Client: The target is competence/damage-inducible protein CinA: MTHFCETLANAVLKVCRERNLLLTTVESCTGGLIAANLTSIAGSSDVFDCGFIVYSNESKTNLVGVSPELIKTYKSVSKEVAIAMAEGGLKYSRASISVAVTGIAGPGGAYLDQPVGLVHCATAYKKHATMHQEMRFGNSDRNVIRHMTVENALNLILKYFE

My starting nanobody, numbered sequentially along its chain, is: QVQLQESGGGLVQPGGSLRLSCAASGDTFSRYNMGWYRQAPGHQRELVAVKILPSFSEYTESVKGRFTISRDNARKMVYLQMNSLKPEDTAVYYCNAGPKFVTRNIGETYEYWGQGTQVTVSS

Co-folded model of the target and the binder:
């Protein structure tokens, strides 16, 4: 399997540019890597609005409006929180489309039924249904989990344009 | 499980053309990014082309403008049109199905390969 992050990022920027869409990222476990892959491409400023790095539960609430009650009920690494992060990215930016990731890249951070490699990704697009993908990468290397999360996030955005 | 069968290779003169075909069977075709790779003797296997969206494909620099990848989802076929062939294009060409989403078990191989088809460009 070859590394496709640059190819996927080019595809995302192209489809967004063609449709005059702005894109925002809301990242936890990837630490800004989705935004970095998008912005590494010249001309990305036509499409990329901003990126939120929301590592703490408080920052998910304060920056992108995720309910503290939602985090208490479902925990930060959950479908529900990932969806709220993506929809909050739309609300608190100029973007028409957003992508959010929250997960456990390891080697630590596992808790009960939330193992290393559990990652939730969501993408929100104005006037479209929010989409979600769960990833269970297993006890893999931290950098591999983060990298695969970037690839899956970019592919999830592209799913709107298939 | 995805099974891939390439065809269309052969011997061609420099400047000539070939069209490679790849028939896919098994798992749901839409779950994969389809691509072509090649391997010349003594070299590592390299990406040639990958189809990401109907409107977007990526090519290695040395084949841009000469090769065109296309995909027919209804027939589960992938094609590589190779024009203006050069001796350095000589290689075994492999069809590849790489999953769009790797959601479990990163340590296991989830991509699939065909057996390859030989392309030889010589005077």

Consultant: All the structures and binding outcomes here are computed predictions, with no assay behind them.

Client: Would you expect E58L with T103Y to destabilise the complex?

Consultant: Yes, it is predicted to be greatly destabilised, so the starting design remains the parent. There, binder Glu58 rests on target Thr7, while binder Thr103 lies against target Gln133 and Met135 and pairs its backbone with Arg136. The variant has no reliably modelled position, so its contacts cannot show which substitution is responsible.

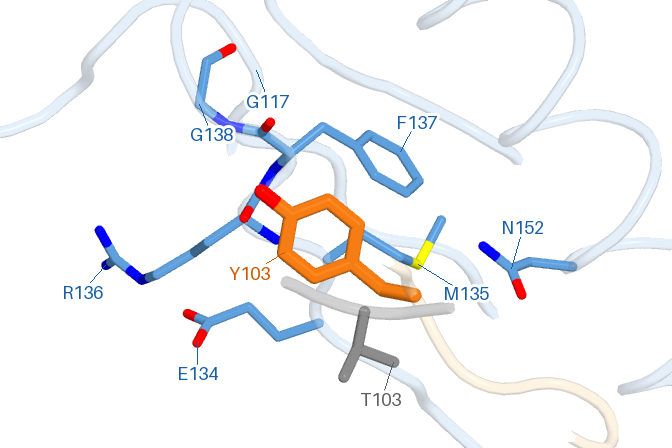
T103Y is overlaid on the parent's pose, with the old side chain gray, the new one orange and target residues, including Met135 and Arg136, blue. Only one of the repeated predictions is pictured each time, with dashes for its possible hydrogen bonds; the description keeps to bonds found in a majority of the models.

Client: Is the N33H variant predicted to bind more strongly?

Consultant: Yes, far more strongly in the prediction, and it becomes the parent. In CDR1, Asn33 only grazes target Asn155. His33 hydrogen-bonds to that residue and also meets target Leu8. The larger ring probably suits this spot by offering both a polar nitrogen and a flat surface for packing.

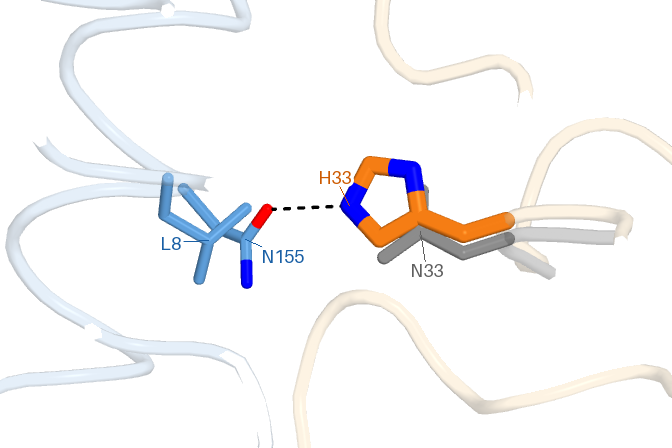
N33H is shown with target Leu8 and Asn155.

Client: Is it correct to say that K100N outperforms the parent?

Consultant: No, it is predicted to underperform badly and is dropped. Lys100 in CDR3 forms a salt bridge with target Glu162 and a backbone hydrogen bond to target Asn155. The variant cannot be placed with confidence. Asparagine is short and neutral, so losing the salt bridge is a plausible cause.

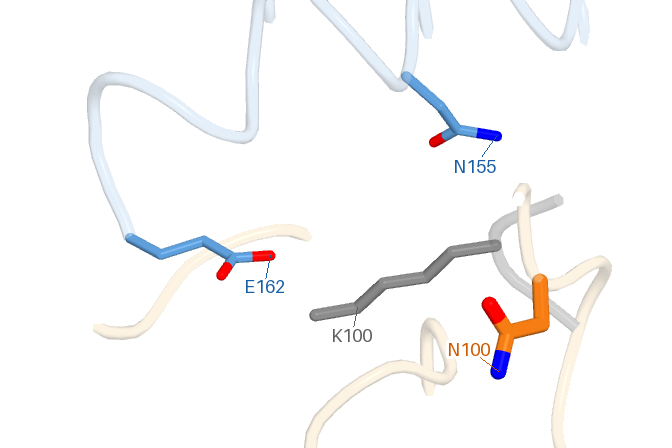
K100N is shown with target Asn155 and Glu162.

Client: Assess whether R104I damages binding.

Consultant: It does; predicted binding suffers, and the parent stays. Arg104 in CDR3 lies against target Arg136 despite their shared positive charge. Isoleucine hardly reaches that residue, although binder Asn105 gains a backbone hydrogen bond with it. Removing the repulsion is apparently not enough, and a branched hydrophobic side chain may fit this polar spot poorly.

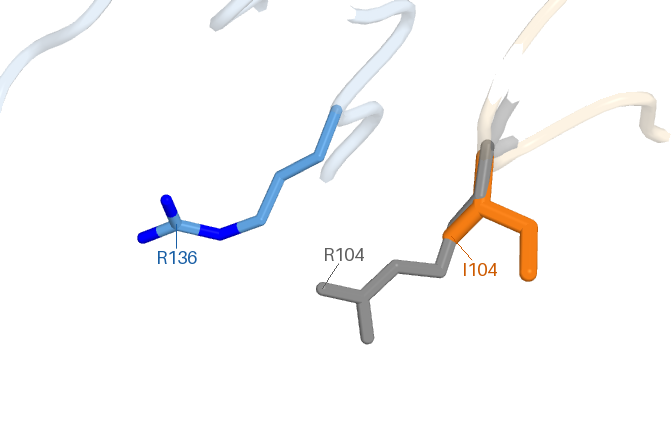
R104I is shown with target Arg136.

Client: I only have budget for variants that improve binding. Does F101N qualify?

Consultant: It doesn't; predicted binding goes down, so Phe101 stays. This CDR3 ring lies against target Asn152, Asn155 and Leu156. Asparagine keeps only Asn152 of those and adds a hydrogen bond to target Gln133, which seems a poor exchange for the ring's broad nonpolar surface.

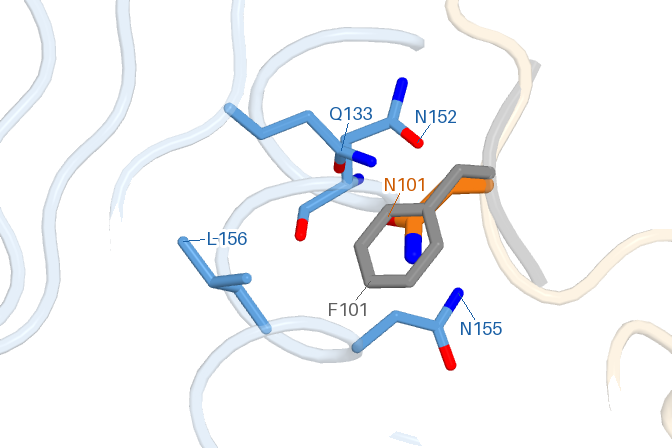
F101N is shown with target Gln133, Asn152, Asn155 and Leu156.

Client: Would you expect L53Y with E58F to destabilise the complex?

Consultant: Yes, severe destabilisation is predicted, and neither is kept. In CDR2, Leu53 nestles among target Val15, Leu158, Phe161 and Glu162. Tyrosine gives up Val15 and Phe161 and hydrogen-bonds to target Asn155, while binder His33 loses its own bond there. Binder Phe58 still touches target Thr7, but other CDR2 contacts with target Leu8 and Asn10 disappear. Tyrosine may be displacing its neighbours, though either substitution could contribute.

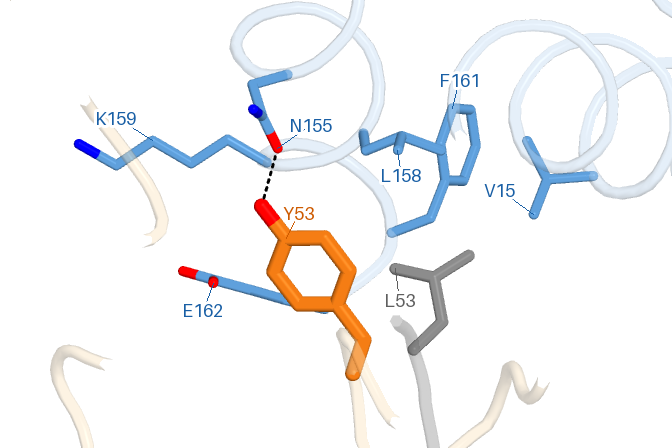
L53Y is shown with target residues including Val15, Asn155, Leu158 and Phe161.

Client: Is G107H predicted to bind more strongly?

Consultant: No, its predicted binding is comparable, so the parent is unchanged. Gly107 in CDR3 has no lasting contact with the target. Histidine touches and hydrogen-bonds to target Ser140, but binder Ile106 loses target Ile145. The gain and loss may cancel.

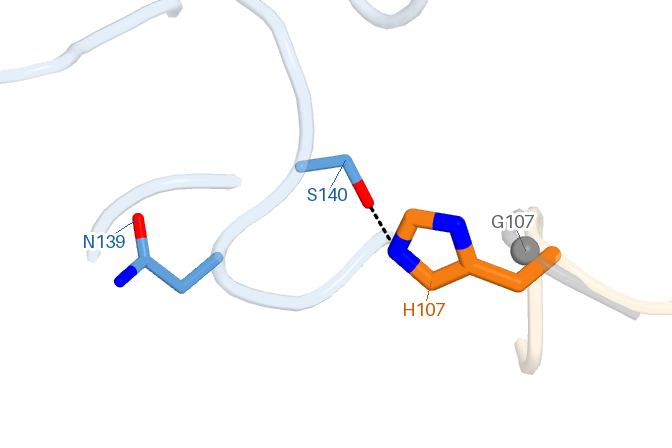
G107H is shown with target Asn139 and Ser140.

Client: Is it correct that I52V with V102T outperforms the parent?

Consultant: No, the pair is predicted to underperform by a wide margin and is discarded. Ile52 in CDR2 touches target Thr7, Leu8 and Ala11, whereas the shorter valine reaches only Ala11. Binder Leu53 also loses target Val15. In CDR3, Thr102 preserves valine's contact with target Met148 and backbone bond to Asn152, and adds Phe137. Thinner CDR2 packing or a hydroxyl in nonpolar surroundings could be responsible.

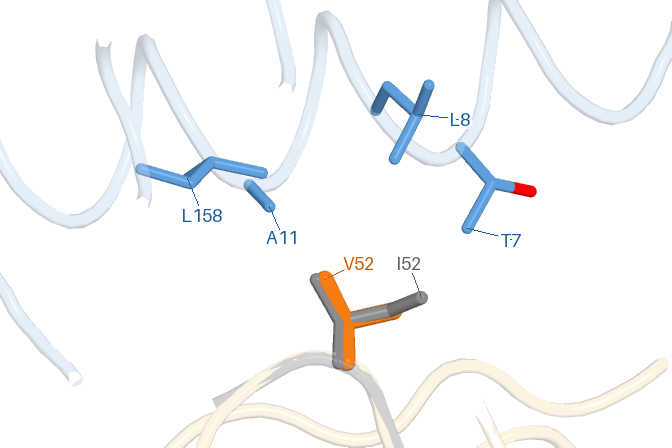
I52V is shown with target Thr7, Leu8, Ala11 and Leu158.

Client: Assess whether F56Y with V102L damages binding.

Consultant: It does; modelled binding weakens, and the parent stands. Tyr56 in CDR2 meets target Asn10, Ala11 and Lys14 just as phenylalanine does, and binder Leu102 keeps target Met148 and Asn152. Those contacts don't explain the result. Elsewhere, binder Thr103 loses target Met135 and binder Ile106 loses target Ile145, suggesting that CDR3 shifts.

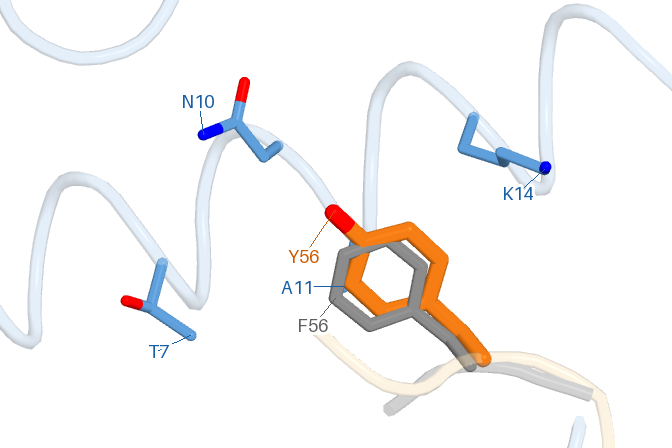
F56Y is shown with target Thr7, Asn10, Ala11 and Lys14.

Client: Does F56I with R104K qualify for my budget?

Consultant: It qualifies; predicted binding goes up, and this becomes the parent. Binder Ile56 keeps target Ala11 and Lys14 but releases Asn10, while binder Lys104 only brushes the like-charged target Arg136. Binder Glu58 gains a salt bridge to target Lys14, binder Val50 reaches target Phe4, and binder Ile52 trades target Leu8 for Leu158. A resettled CDR2 and reduced repulsion may both help, but their shares cannot be separated.

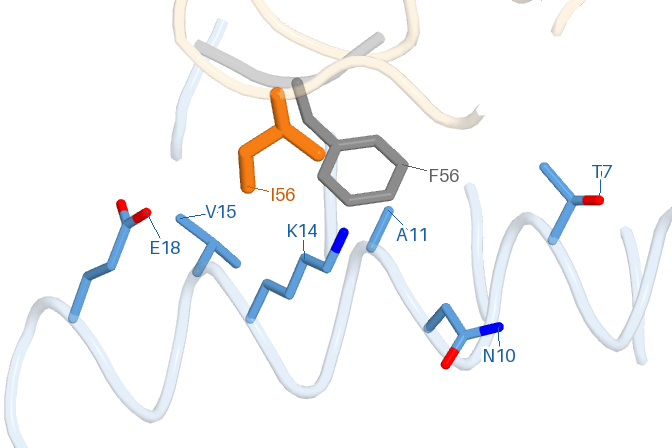
F56I is shown with target residues including Asn10, Ala11 and Lys14.

Client: Would you expect I52L with V102Y to destabilise the complex?

Consultant: Yes, the complex is expected to be less stable, so neither carries forward. Binder Leu52 keeps target Ala11 but loses Leu158, which suggests that branching matters even at equal size. Binder Tyr102 retains the contact with target Met148 and the backbone bond to Asn152, gaining no new partner for its bulk. Either change could carry the cost.

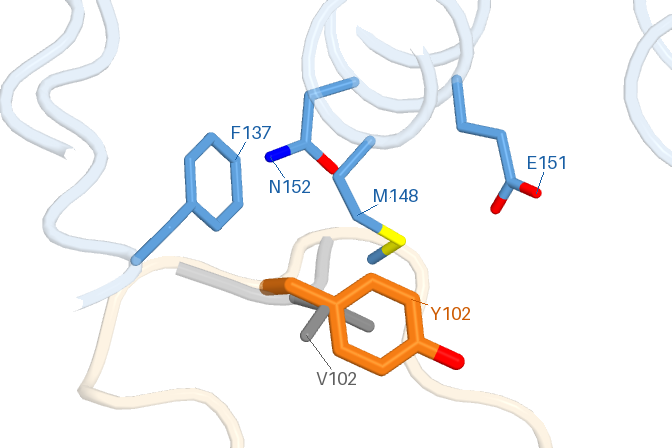
V102Y is shown with target Phe137, Met148, Glu151 and Asn152.

Client: Is H33S predicted to bind more strongly?

Consultant: No, it is predicted to bind far more weakly, and His33 stays. In this parent, the histidine leans on target Phe4 and hydrogen-bonds to target Asn155, while serine holds no steady contact. Since asparagine also does poorly here, polarity without the ring's reach appears insufficient.

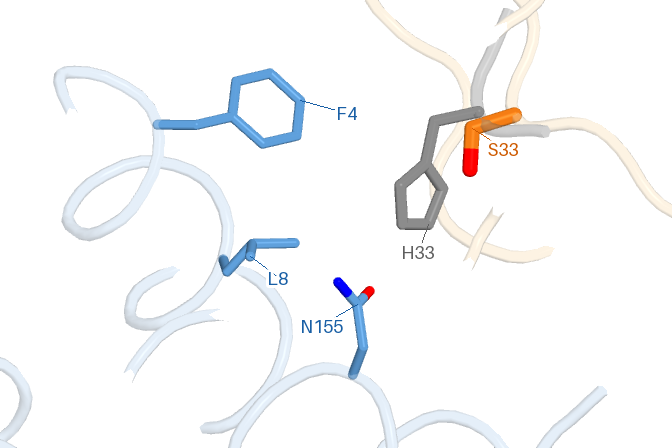
H33S is shown with target Phe4, Leu8 and Asn155.

Client: Is it correct to say that G98R with K104G outperforms the parent?

Consultant: Correct; it is predicted to bind better and takes over as the parent. In CDR3, Gly98 has no stable target contact, whereas Arg98 lies against target Phe4 and forms a salt bridge with Glu151. Binder Gly104 replaces lysine's glancing contact with a backbone-to-backbone hydrogen bond to target Arg136, and binder Thr103 also bonds to that backbone. Binder Phe101 moves from target Asn155, Leu156 and Lys159 to Gln133 and Met135. Glycine's flexibility may let the loop settle along the target strand, but the gain belongs to the pair.

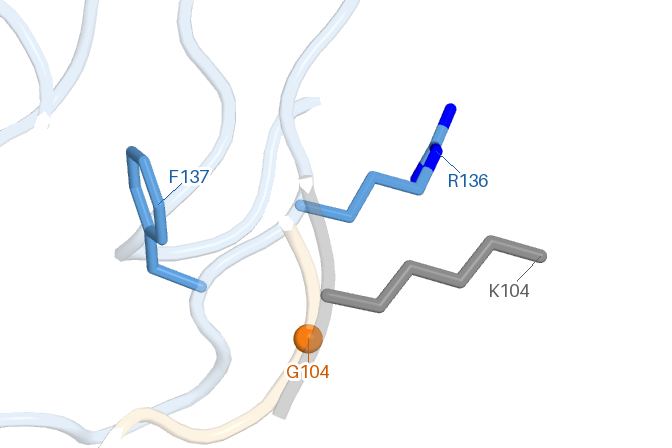
K104G is shown with target Arg136 and Phe137.

Client: Assess whether R98P with G104D damages binding.

Consultant: It does; predicted binding suffers heavily, and both are rejected. Binder Pro98 still touches target Phe4 but cannot form the salt bridge to Glu151. Binder Asp104 loses the backbone bond and scarcely meets target Arg136, despite their opposite charges. Binder Phe101 slips back to its earlier partners, and binder Val50 leaves target Phe4. Together, the substitutions seem to undo the loop's new seating.

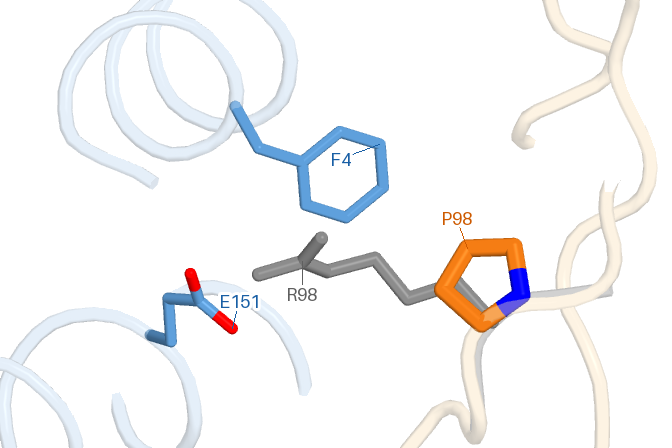
R98P is shown with target Phe4 and Glu151.

Client: With a budget only for improvements, does L53V with V102T qualify?

Consultant: It doesn't; computed binding goes down, leaving the parent in place. Binder Val53 holds target Leu158 and Phe161 but lacks leucine's reach to Val15 and Glu162. Binder Thr102 again adds target Phe137, yet the hydrogen bonds from binder Thr103 to target Arg136 and binder Ile106 to target Ser140 vanish. Both loops may fit less well, despite some new contacts nearby.

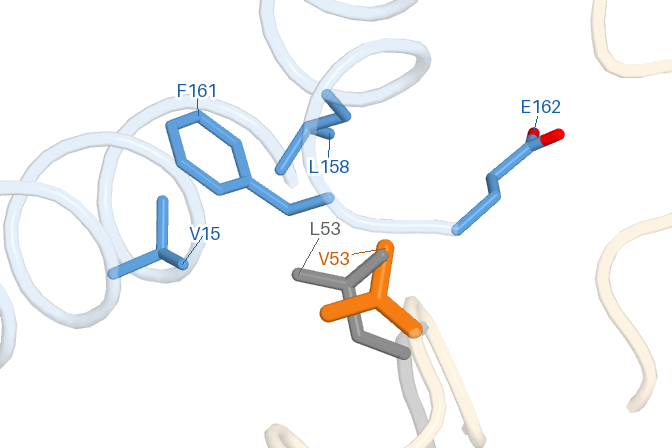
L53V is shown with target Val15, Leu158, Phe161 and Glu162.

Client: Would you expect I56F with R98K to destabilise the complex?

Consultant: Yes, lower stability is predicted, so the parent is retained. Binder Phe56 regains target Asn10 but loses Val15, which isoleucine touches in this parent, and the salt bridge from binder Glu58 to target Lys14 breaks. Binder Lys98 stays on target Phe4 without bridging to Glu151, so positive charge alone may not replace arginine. Either lost bridge could matter.

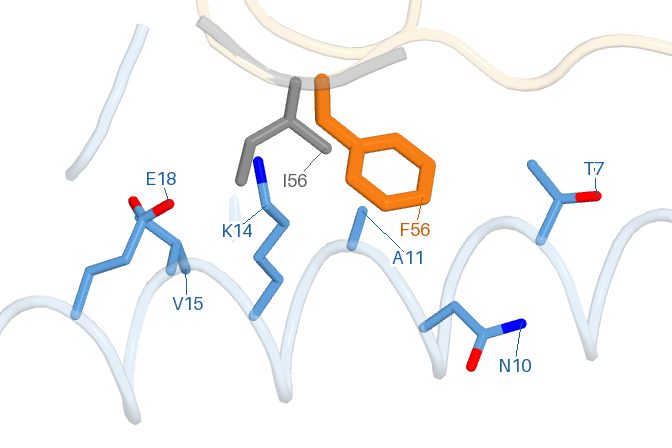
I56F is shown with target residues including Asn10, Ala11, Lys14 and Val15.

Client: Is V102S with I106W predicted to bind more strongly?

Consultant: No, its predicted binding is weaker, and it is set aside. Binder Ser102 keeps the backbone bond to target Asn152 but trades Met148 for Phe137. In CDR3, Ile106 covers target Phe137, Val144 and Met148; tryptophan retains only Val144 of these, while still bonding to Ser140. Binder Thr103 and Gly104 lose their bonds to target Arg136. The pair probably leaves this hydrophobic patch poorly covered.

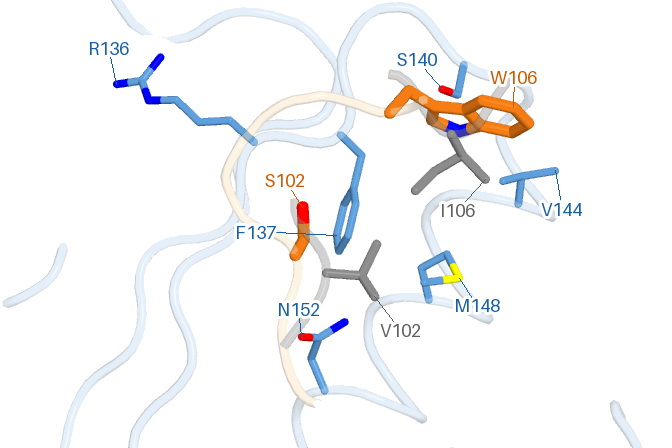
I106W and V102S are shown with target residues including Phe137, Ser140, Val144 and Met148.

Client: Which design is best overall?

Consultant: The one carrying N33H, F56I, G98R and R104G, which has a confidently modelled interface and is predicted to bind far better than the start: QVQLQESGGGLVQPGGSLRLSCAASGDTFSRYHMGWYRQAPGHQRELVAVKILPSISEYTESVKGRFTISRDNARKMVYLQMNSLKPEDTAVYYCNARPKFVTGNIGETYEYWGQGTQVTVSS

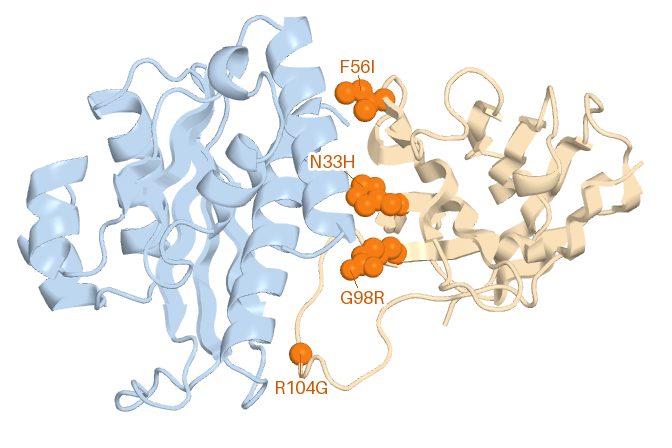
The whole final complex is shown with the target pale blue, the binder pale orange and side chains that differ from the start as orange spheres.

Client: What does this target want from a binder?

Consultant: The predictions most clearly favour histidine at binder position 33, reaching target Phe4, Leu8 and Asn155. Single substitutions also support binder Lys100, opposite target Glu162, and the aromatic ring of binder Phe101.

The other preferences rest on paired changes and are less certain. In CDR2, the predictions favour aliphatic Ile52, Leu53 and Ile56 against the target's helical surface around Ala11, Val15 and Leu158. In CDR3, they favour nonpolar Val102 and Ile106 over target Met148, and a flexible Gly104 whose backbone pairs with target Arg136. Salt bridges complete the site, from binder Arg98 to target Glu151 and binder Glu58 to target Lys14.

They argue against small polar replacements at binder positions 33, 100 and 101, and against isoleucine at 104. Variants that shorten 52 or 53, put aromatic rings at 53, 56, 102 or 106, or make 102 polar also fare worse. An added hydrogen bond is generally not predicted to pay when it costs existing packing.